Nanobody design against molybdopterin synthase subunit MoaD from Arachidicoccus

Target sequence: MNAEAEVLFFGNLTEVTGESSIRLWDVEDTDSVEQIVLNRYPELRKQMYLIALDRQLIHTNRLLKNNHTIAFMPPFSGG

Starting nanobody, numbered sequentially along the chain: QVQLVESGGGLVQAGGSLRLSCAVSGRTSSVNVMGWFRQAPGKEREFVAGIRWSGRRSYVADSAKGRFTISRDNAKNSVYLQMDSLKPEDTALYYCAANDRGVTSITIDEDFYNYWGQGTQVTVSS

Modelled complex:
Amino acid sequence: MNAEAEVLFFGNLTEVTGESSIRLWDVEDTDSVEQIVLNRYPELRKQMYLIALDRQLIHTNRLLKNNHTIAFMPPFSGG
Amino acid sequence: QVQLVESGGGLVQAGGSLRLSCAVSGRTSSVNVMGWFRQAPGKEREFVAGIRWSGRRSYVADSAKGRFTISRDNAKNSVYLQMDSLKPEDTALYYCAANDRGVTSITIDEDFYNYWGQGTQVTVSS
Repeated sequence: MNAEAEVLFFGNLTEVTGESSIRLWDVEDTDSVEQIVLNRYPELRKQMYLIALDRQLIHTNRLLKNNHTIAFMPPFSGG
Repeated sequence: QVQLVESGGGLVQAGGSLRLSCAVSGRTSSVNVMGWFRQAPGKEREFVAGIRWSGRRSYVADSAKGRFTISRDNAKNSVYLQMDSLKPEDTALYYCAANDRGVTSITIDEDFYNYWGQGTQVTVSS
């Protein structure tokens, strides 16, 4: 069985990707999700972002054990 | 306050190798992303490689992919750029840079790095 992830983009990142959300299949960890996203939307490499797993900010790799939500957010919420 | 000091530059023949070091000191607790940039004479400064302190994620620009490797040593508060298979077009002043905003992204945009070293010269002869 494959882990599924819903990936959300917030703020200016929605304009960079052209998406508010995408769905990924067969993902094992948050580093893998980030790699897929950067390969699909290379302009994100010009952006600053934070990553949250199920509404919790992360700074290290996390295994995906079930279906998860992974958010890419700009560090400036008010801007 | 974060201070960055580069070292390891020099003159090397094409095909050779160099290892650049960047010693990081000061208030380092908020530094999560470090990068290497370079500026050749008459050109704009460009991204070479970046690394996340807190994780294993790194990124190397296409021009250096397969030839350069970025790494870190947390015990020494240092970041390294291993440069192999050097070409004359790698000749440049190499800068270490840091982003202290705690972000996840390794950005290629120099405007988002707020601490910079003085640079170390790399010269690759044919």

All structures and binding effects described here were predicted by computation, not measured.

Round 1. R52L+N99A changed R52 in CDR2, which formed a salt bridge with target E34, and N99 in CDR3, which grazed target M48. By the model, the mutant was far less likely to bind than the starting design, and it could not be placed reliably on the target. Leucine cannot pair with a carboxylate, which may have mattered, but the effects of the two mutations could not be separated.

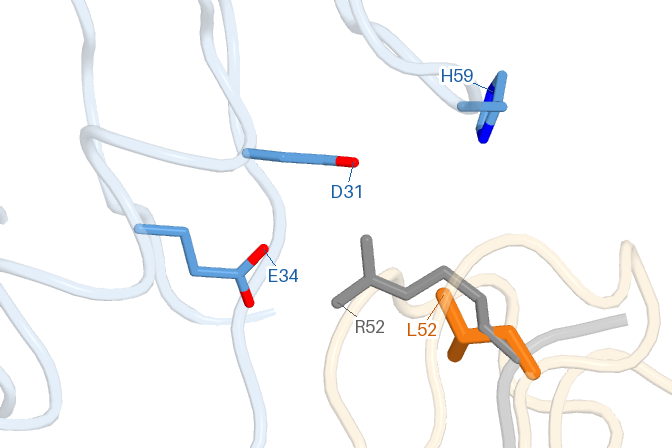
R52L near target D31, E34 and H59, with the old side chain in gray, the new one in orange and target residues in blue. In every panel, a dashed line is a polar contact in that particular model; some don't hold up in repeat predictions, and the text doesn't count them.

Round 2. T104R replaced a CDR3 threonine that lay against target Y49, L50 and I51 and hydrogen-bonded to the backbone of Y49 and I51. The model rated binding far less likely and found no dependable arrangement of the complex. A long, charged arginine was probably hard to accommodate where a compact residue had sat so close to the target's main chain.

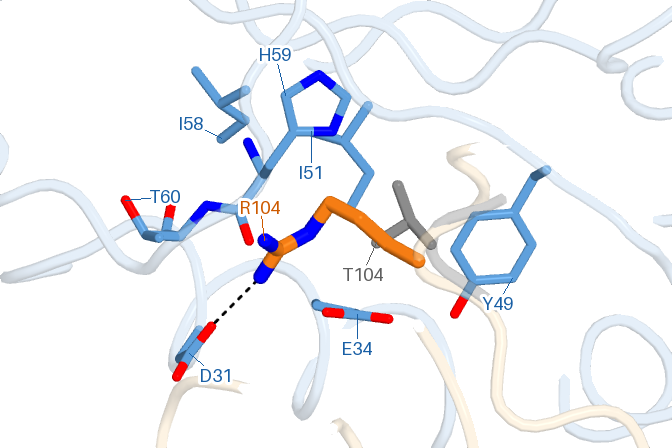
T104R with target residues including Y49, I51 and H59.

Round 3. S54E altered a CDR2 serine that rested on target H59 and hydrogen-bonded to its backbone. The design was about as likely to bind as before, by the model, and the mutation was not kept. E54 only brushed target H59 and T60, and binder T104 lost its packing against target Y49. The serine's hydrogen bond appeared dispensable.

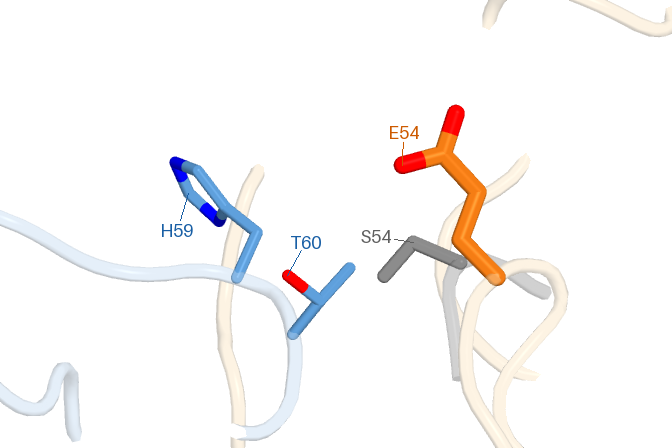
S54E beside target H59 and T60.

Round 4. S105Y changed a CDR3 serine that nestled against target M48 and Y49 and hydrogen-bonded to the backbone of Q47 and Y49. This made the nanobody far less likely to bind in the model, with no trustworthy pose. The site seemed closely fitted to serine, and tyrosine, although it also has a hydroxyl, holds it much farther out on a bulky ring.

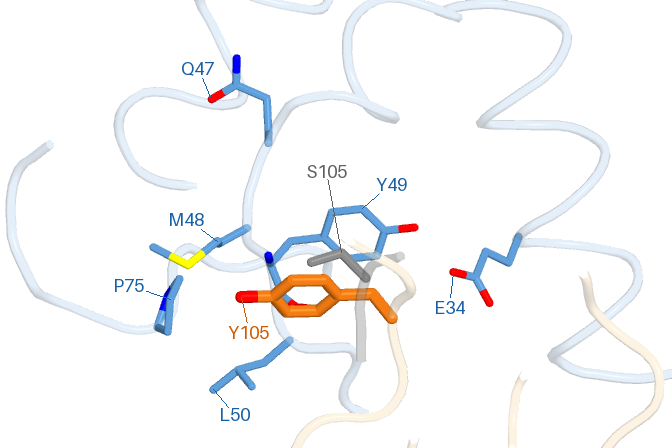
S105Y with target residues including Q47, M48 and Y49.

Round 5. V103F enlarged a CDR3 valine that touched target M48 and P75. By the model, binding became less likely. F103 kept the contact with M48 but not P75. Binder R101 also came away from target M48, and binder T104 lost its packing against target Y49 and I51. The ring was presumably too large for this hydrophobic spot and displaced its neighbors in the loop.

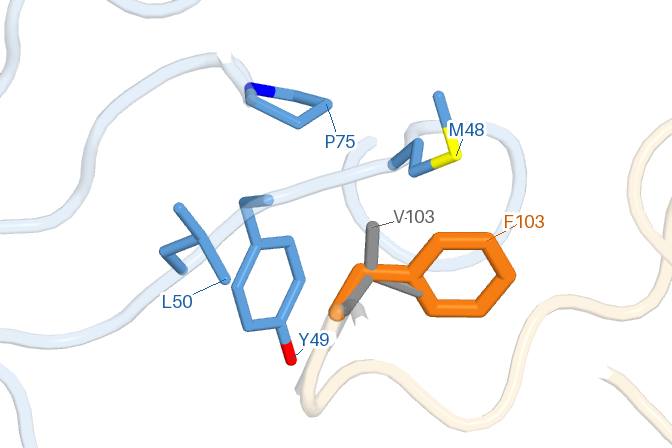
V103F near target M48, Y49, L50 and P75.

Round 6. S105V+I108V replaced the CDR3 serine at target Q47, M48 and Y49, along with an isoleucine that leaned on target R45 and K46 and shared a backbone hydrogen bond with R45. The pair was far less likely to bind, by the model, and gave no credible pose. Losing serine's shape and hydroxyl could explain this, in line with round 4, but the shorter side chain at 108 may have contributed.

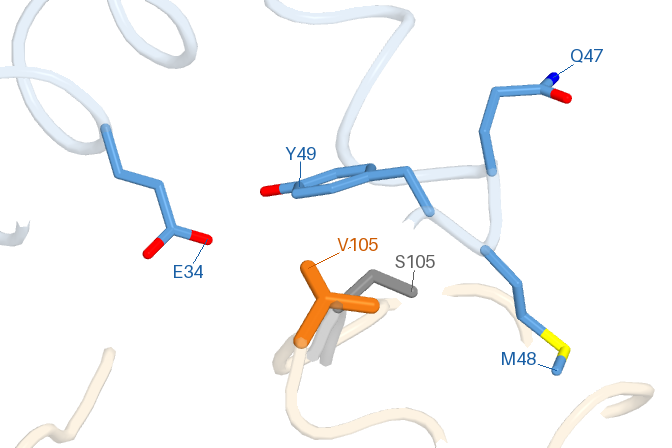
S105V near target E34, Q47, M48 and Y49.

Round 7. R52V removed the CDR2 salt bridge to target E34, this time with no accompanying mutation. The model judged the design less likely to bind and could not settle on a position for it. Together with round 1, this suggested that an aliphatic side chain could not stand in for arginine's reach and positive charge at this acidic patch.

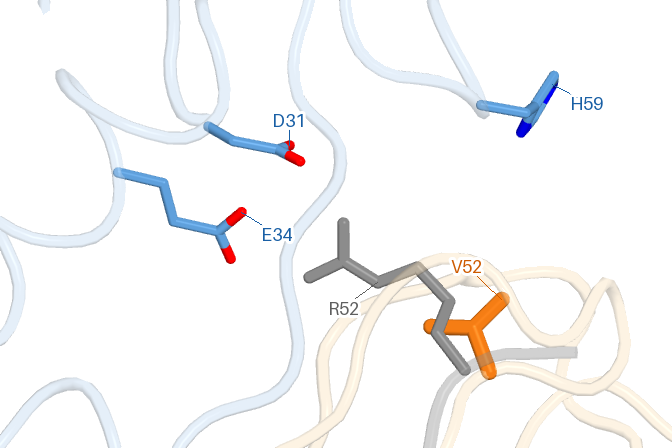
R52V near target D31, E34 and H59.

Round 8. S54E+R57L combined two CDR2 mutations. S54 had contacted target H59, while R57 had lain against target D31, formed a salt bridge with E34 and hydrogen-bonded to Q35. The result was more likely to bind, by the model, and became the working design. E54 rested on target T60, and L57 covered target D31, E34 and Q35. Binder R56 gained a salt bridge to target D29, plus packing and a backbone hydrogen bond at D31. Binder T104 lost its backbone hydrogen bond to target Y49 and its packing against Y49 and I51. Since S54E alone had been neutral, R57L was the likelier cause, though it may have needed E54. Leucine perhaps fitted the start of the target's helix more snugly and let R56 approach.

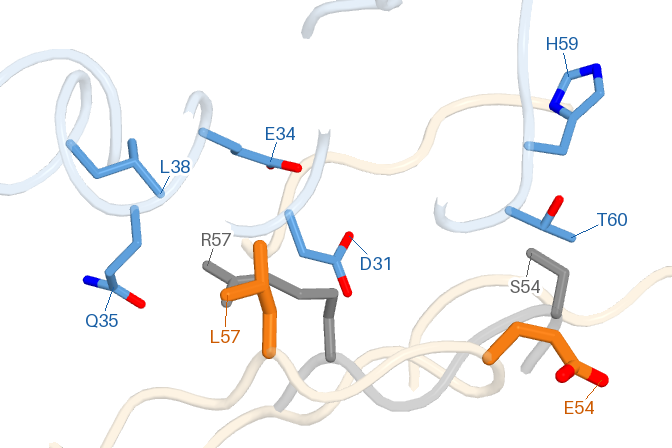
R57L and S54E with target residues including D31, E34, Q35, H59 and T60.

Round 9. G55H added a side chain to a CDR2 glycine that skimmed target D31 and N61. The model found it less likely to bind than the working design. H55 contacted both residues and hydrogen-bonded to D31, and binder T104 and S105 regained hydrogen bonds to the target backbone. However, binder R56 lost its hold on target D31 and S32. The histidine may have crowded out more useful contacts or strained a turn that suited glycine.

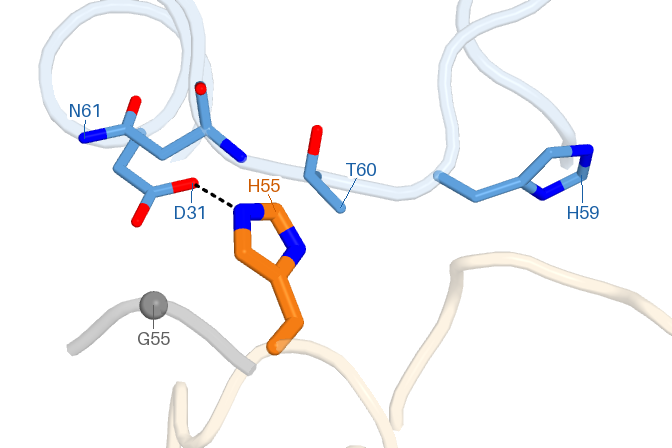
G55H near target D31, H59, T60 and N61.

Round 10. G102K replaced a CDR3 glycine in faint contact with target L50 and H59. By the model, the likelihood of binding was essentially unchanged, so G102 stayed. K102 only grazed target L50. Binder T104 left target H59 for Y49 and I51, and binder S105 bonded to the backbone of target Q47, while binder R52 lost the salt bridge to target D31 that it had in the working design. The lysine found no acidic partner, and the other shifts may have cancelled out.

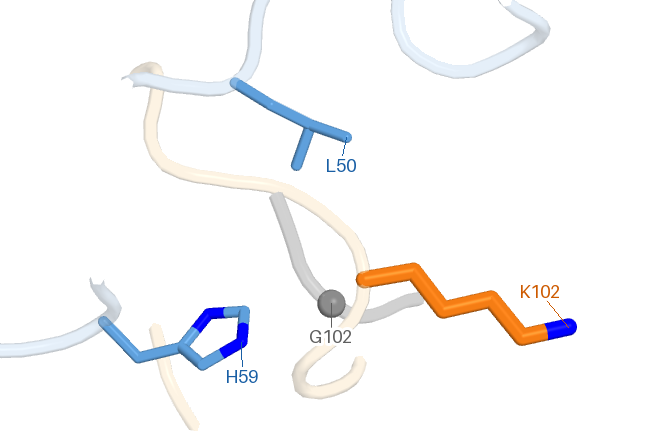
G102K beside target L50 and H59.

Round 11. S105W changed the CDR3 serine that, in the working design, still sat against target M48 and Y49 and hydrogen-bonded to the Y49 backbone. Binding was far less likely by the model, which offered no reliable complex. As with tyrosine, a large ring probably could not fit where the loop ran so near the target.

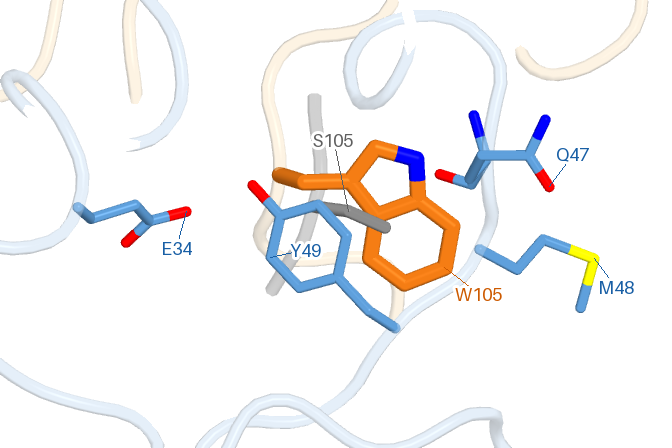
S105W near target E34, Q47, M48 and Y49.

Round 12. L57P+Y59F altered the CDR2 leucine on target D31, E34 and Q35 and the tyrosine lying against target R45. This combination was less likely to bind, according to the model. P57 no longer reached target Q35, F59 still met target R45, and binder T104 lost contact with target H59. Proline's shorter reach and constrained backbone were plausible causes, though the missing tyrosine hydroxyl could not be ruled out.

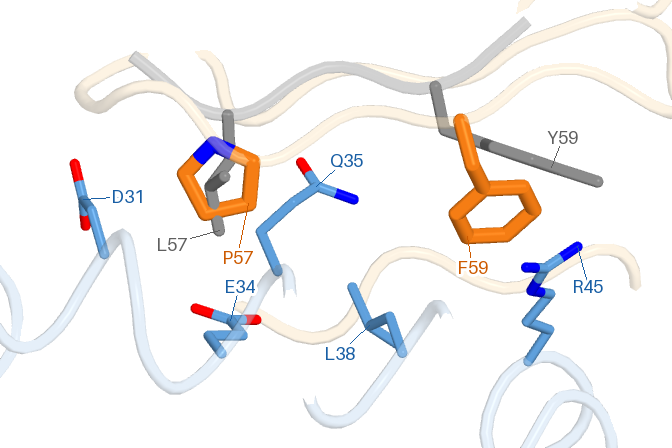
L57P and Y59F with target residues including D31, E34, Q35 and R45.

Round 13. R52K+I108D changed the CDR2 arginine paired with target D31 and E34 and the CDR3 isoleucine on target R45 and K46. The model made this design less likely to bind. K52 kept the salt bridge to E34 but not D31. D108 kept its contacts with R45 and traded packing against K46 for a salt bridge, while binder T104 shifted from target H59 to the Y49 backbone. Either mutation could have been responsible: lysine spans neighboring carboxylates less readily than arginine, and an exposed ion pair may not repay lost hydrophobic contact.

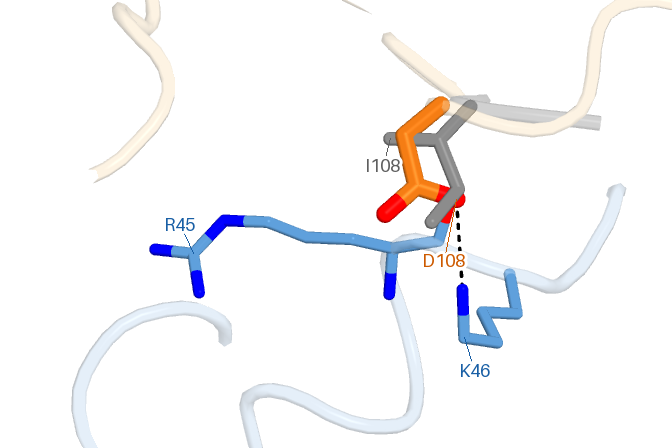
I108D beside target R45 and K46.

Round 14. I106Y replaced a CDR3 isoleucine that made only glancing contact with target R45. The nanobody became less likely to bind, by the model. Y106 found no lasting partner on the target. Binder S105 regained its bond to the backbone of target Q47, but binder E54 and T104 came away from target T60 and H59, respectively. The effect was probably indirect, perhaps through the shape of the loop.

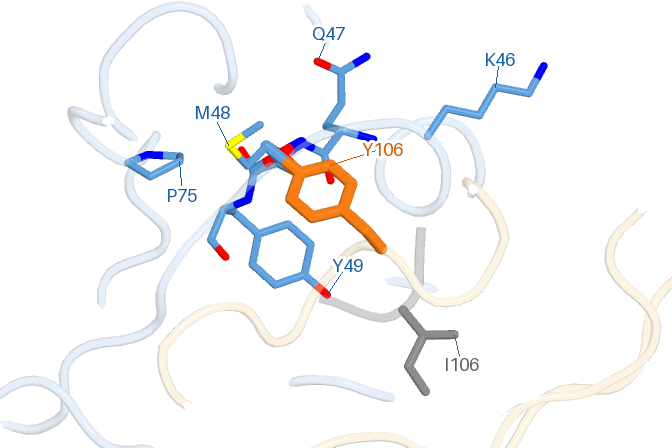
I106Y with target residues including K46, Q47 and M48.

Round 15. R56Y changed the CDR2 arginine that formed a salt bridge with target D29, lay against D31 and hydrogen-bonded to D31 and S32. The model saw it as neither more nor less likely to bind, and R56 was retained. Y56 hydrogen-bonded to target D29 and the S32 backbone, kept the backbone bond to D31, and rested on D29 and D31. Binder T104 and S105 regained bonds to the target backbone, while T104 left target H59. Packing and hydrogen bonding at position 56 apparently could substitute for charge.

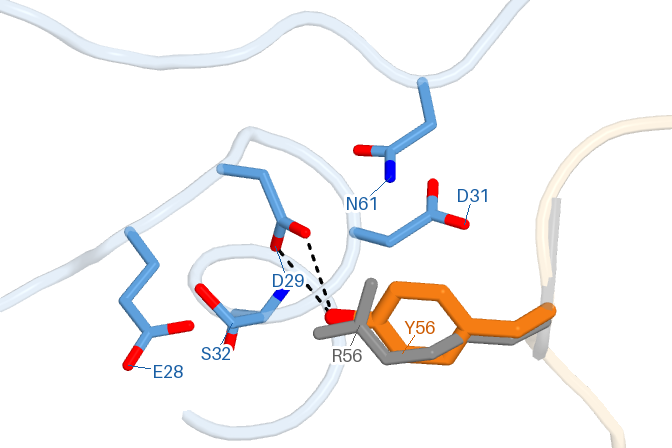
R56Y near target E28, D29, D31, S32 and N61.

Round 16. N99L replaced the CDR3 asparagine that just reached target M48. By the model, the mutant was more likely to bind, and it became the working design. L99 made firm contact with M48, with no other contacts changing. Exchanging a polar amide for a similarly sized hydrophobic group probably buried the methionine better without disturbing the loop.

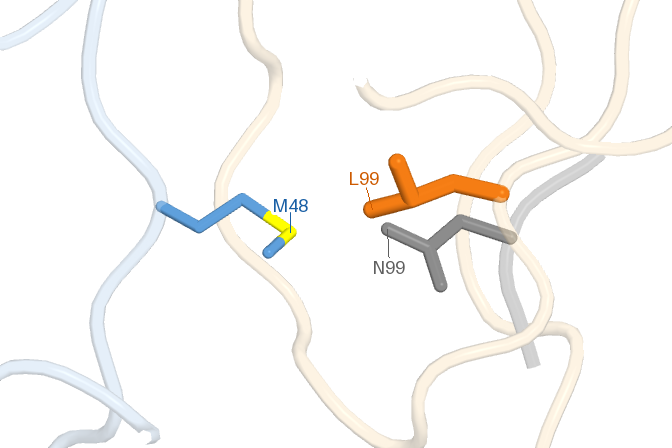
N99L beside target M48.

Round 17. S105G removed the CDR3 serine side chain at target M48 and Y49. The design was far less likely to bind in the model. G105 only brushed target E34 and Y49, and the hydrogen bond to the Y49 backbone was gone. Binder E54, L57 and V103 also lost contact with target T60, D31 and L50, respectively. Small size alone was therefore not enough, and serine's hydroxyl probably anchored the loop.

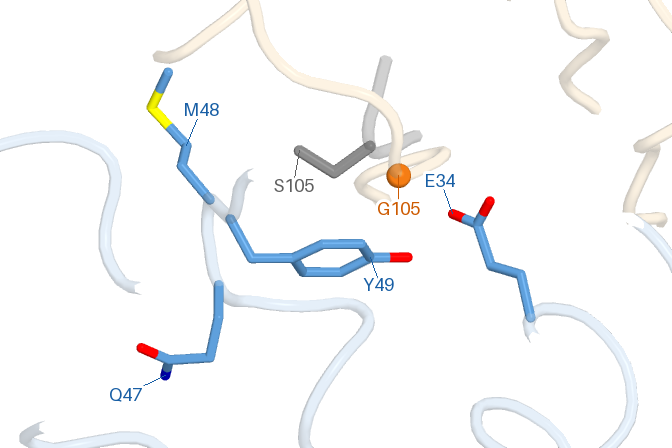
S105G near target E34, Q47, M48 and Y49.

The best design carried S54E+R57L+N99L, from rounds 8 and 16. By the model, it was far more likely to bind than the starting nanobody, although confidence in its interface was moderate.

Final sequence: QVQLVESGGGLVQAGGSLRLSCAVSGRTSSVNVMGWFRQAPGKEREFVAGIRWEGRLSYVADSAKGRFTISRDNAKNSVYLQMDSLKPEDTALYYCAALDRGVTSITIDEDFYNYWGQGTQVTVSS

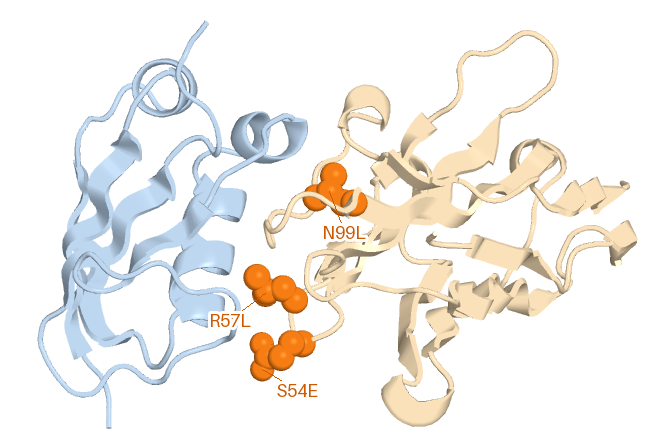
The whole final complex, with the target in pale blue, the binder in pale orange and the side chains that differ from the start as orange spheres.

The predictions favor a CDR3 that surrounds target M48 and follows the neighboring backbone closely. In the final design, binder L99, R101, V103, S105 and F112 all met M48, with medium-sized aliphatic residues preferred at 99 and 103. Binder S105 appeared to need both its compact shape and its hydroxyl, since every design that replaced it was predicted to be far less likely to bind. Binder T107 and I108 held the backbone of target R45, and binder Y59 and I108 lay against that residue. The predictions argue against arginine at binder position 104 and against aromatic rings at 103, 105 and 106.

In CDR2, the predictions favor arginine at 52, paired with target D31 and E34, and leucine at 57 across target D31, E34 and Q35, a choice tested only alongside E54. Binder position 56 accepted either arginine or tyrosine against target D29, D31 and S32, and position 54 tolerated serine or glutamate. Aliphatic residues at 52 and histidine in place of G55 were disfavored. Overall, the model preferred close packing and a well-placed arginine, and a new hydrogen bond or salt bridge did not by itself make binding more likely.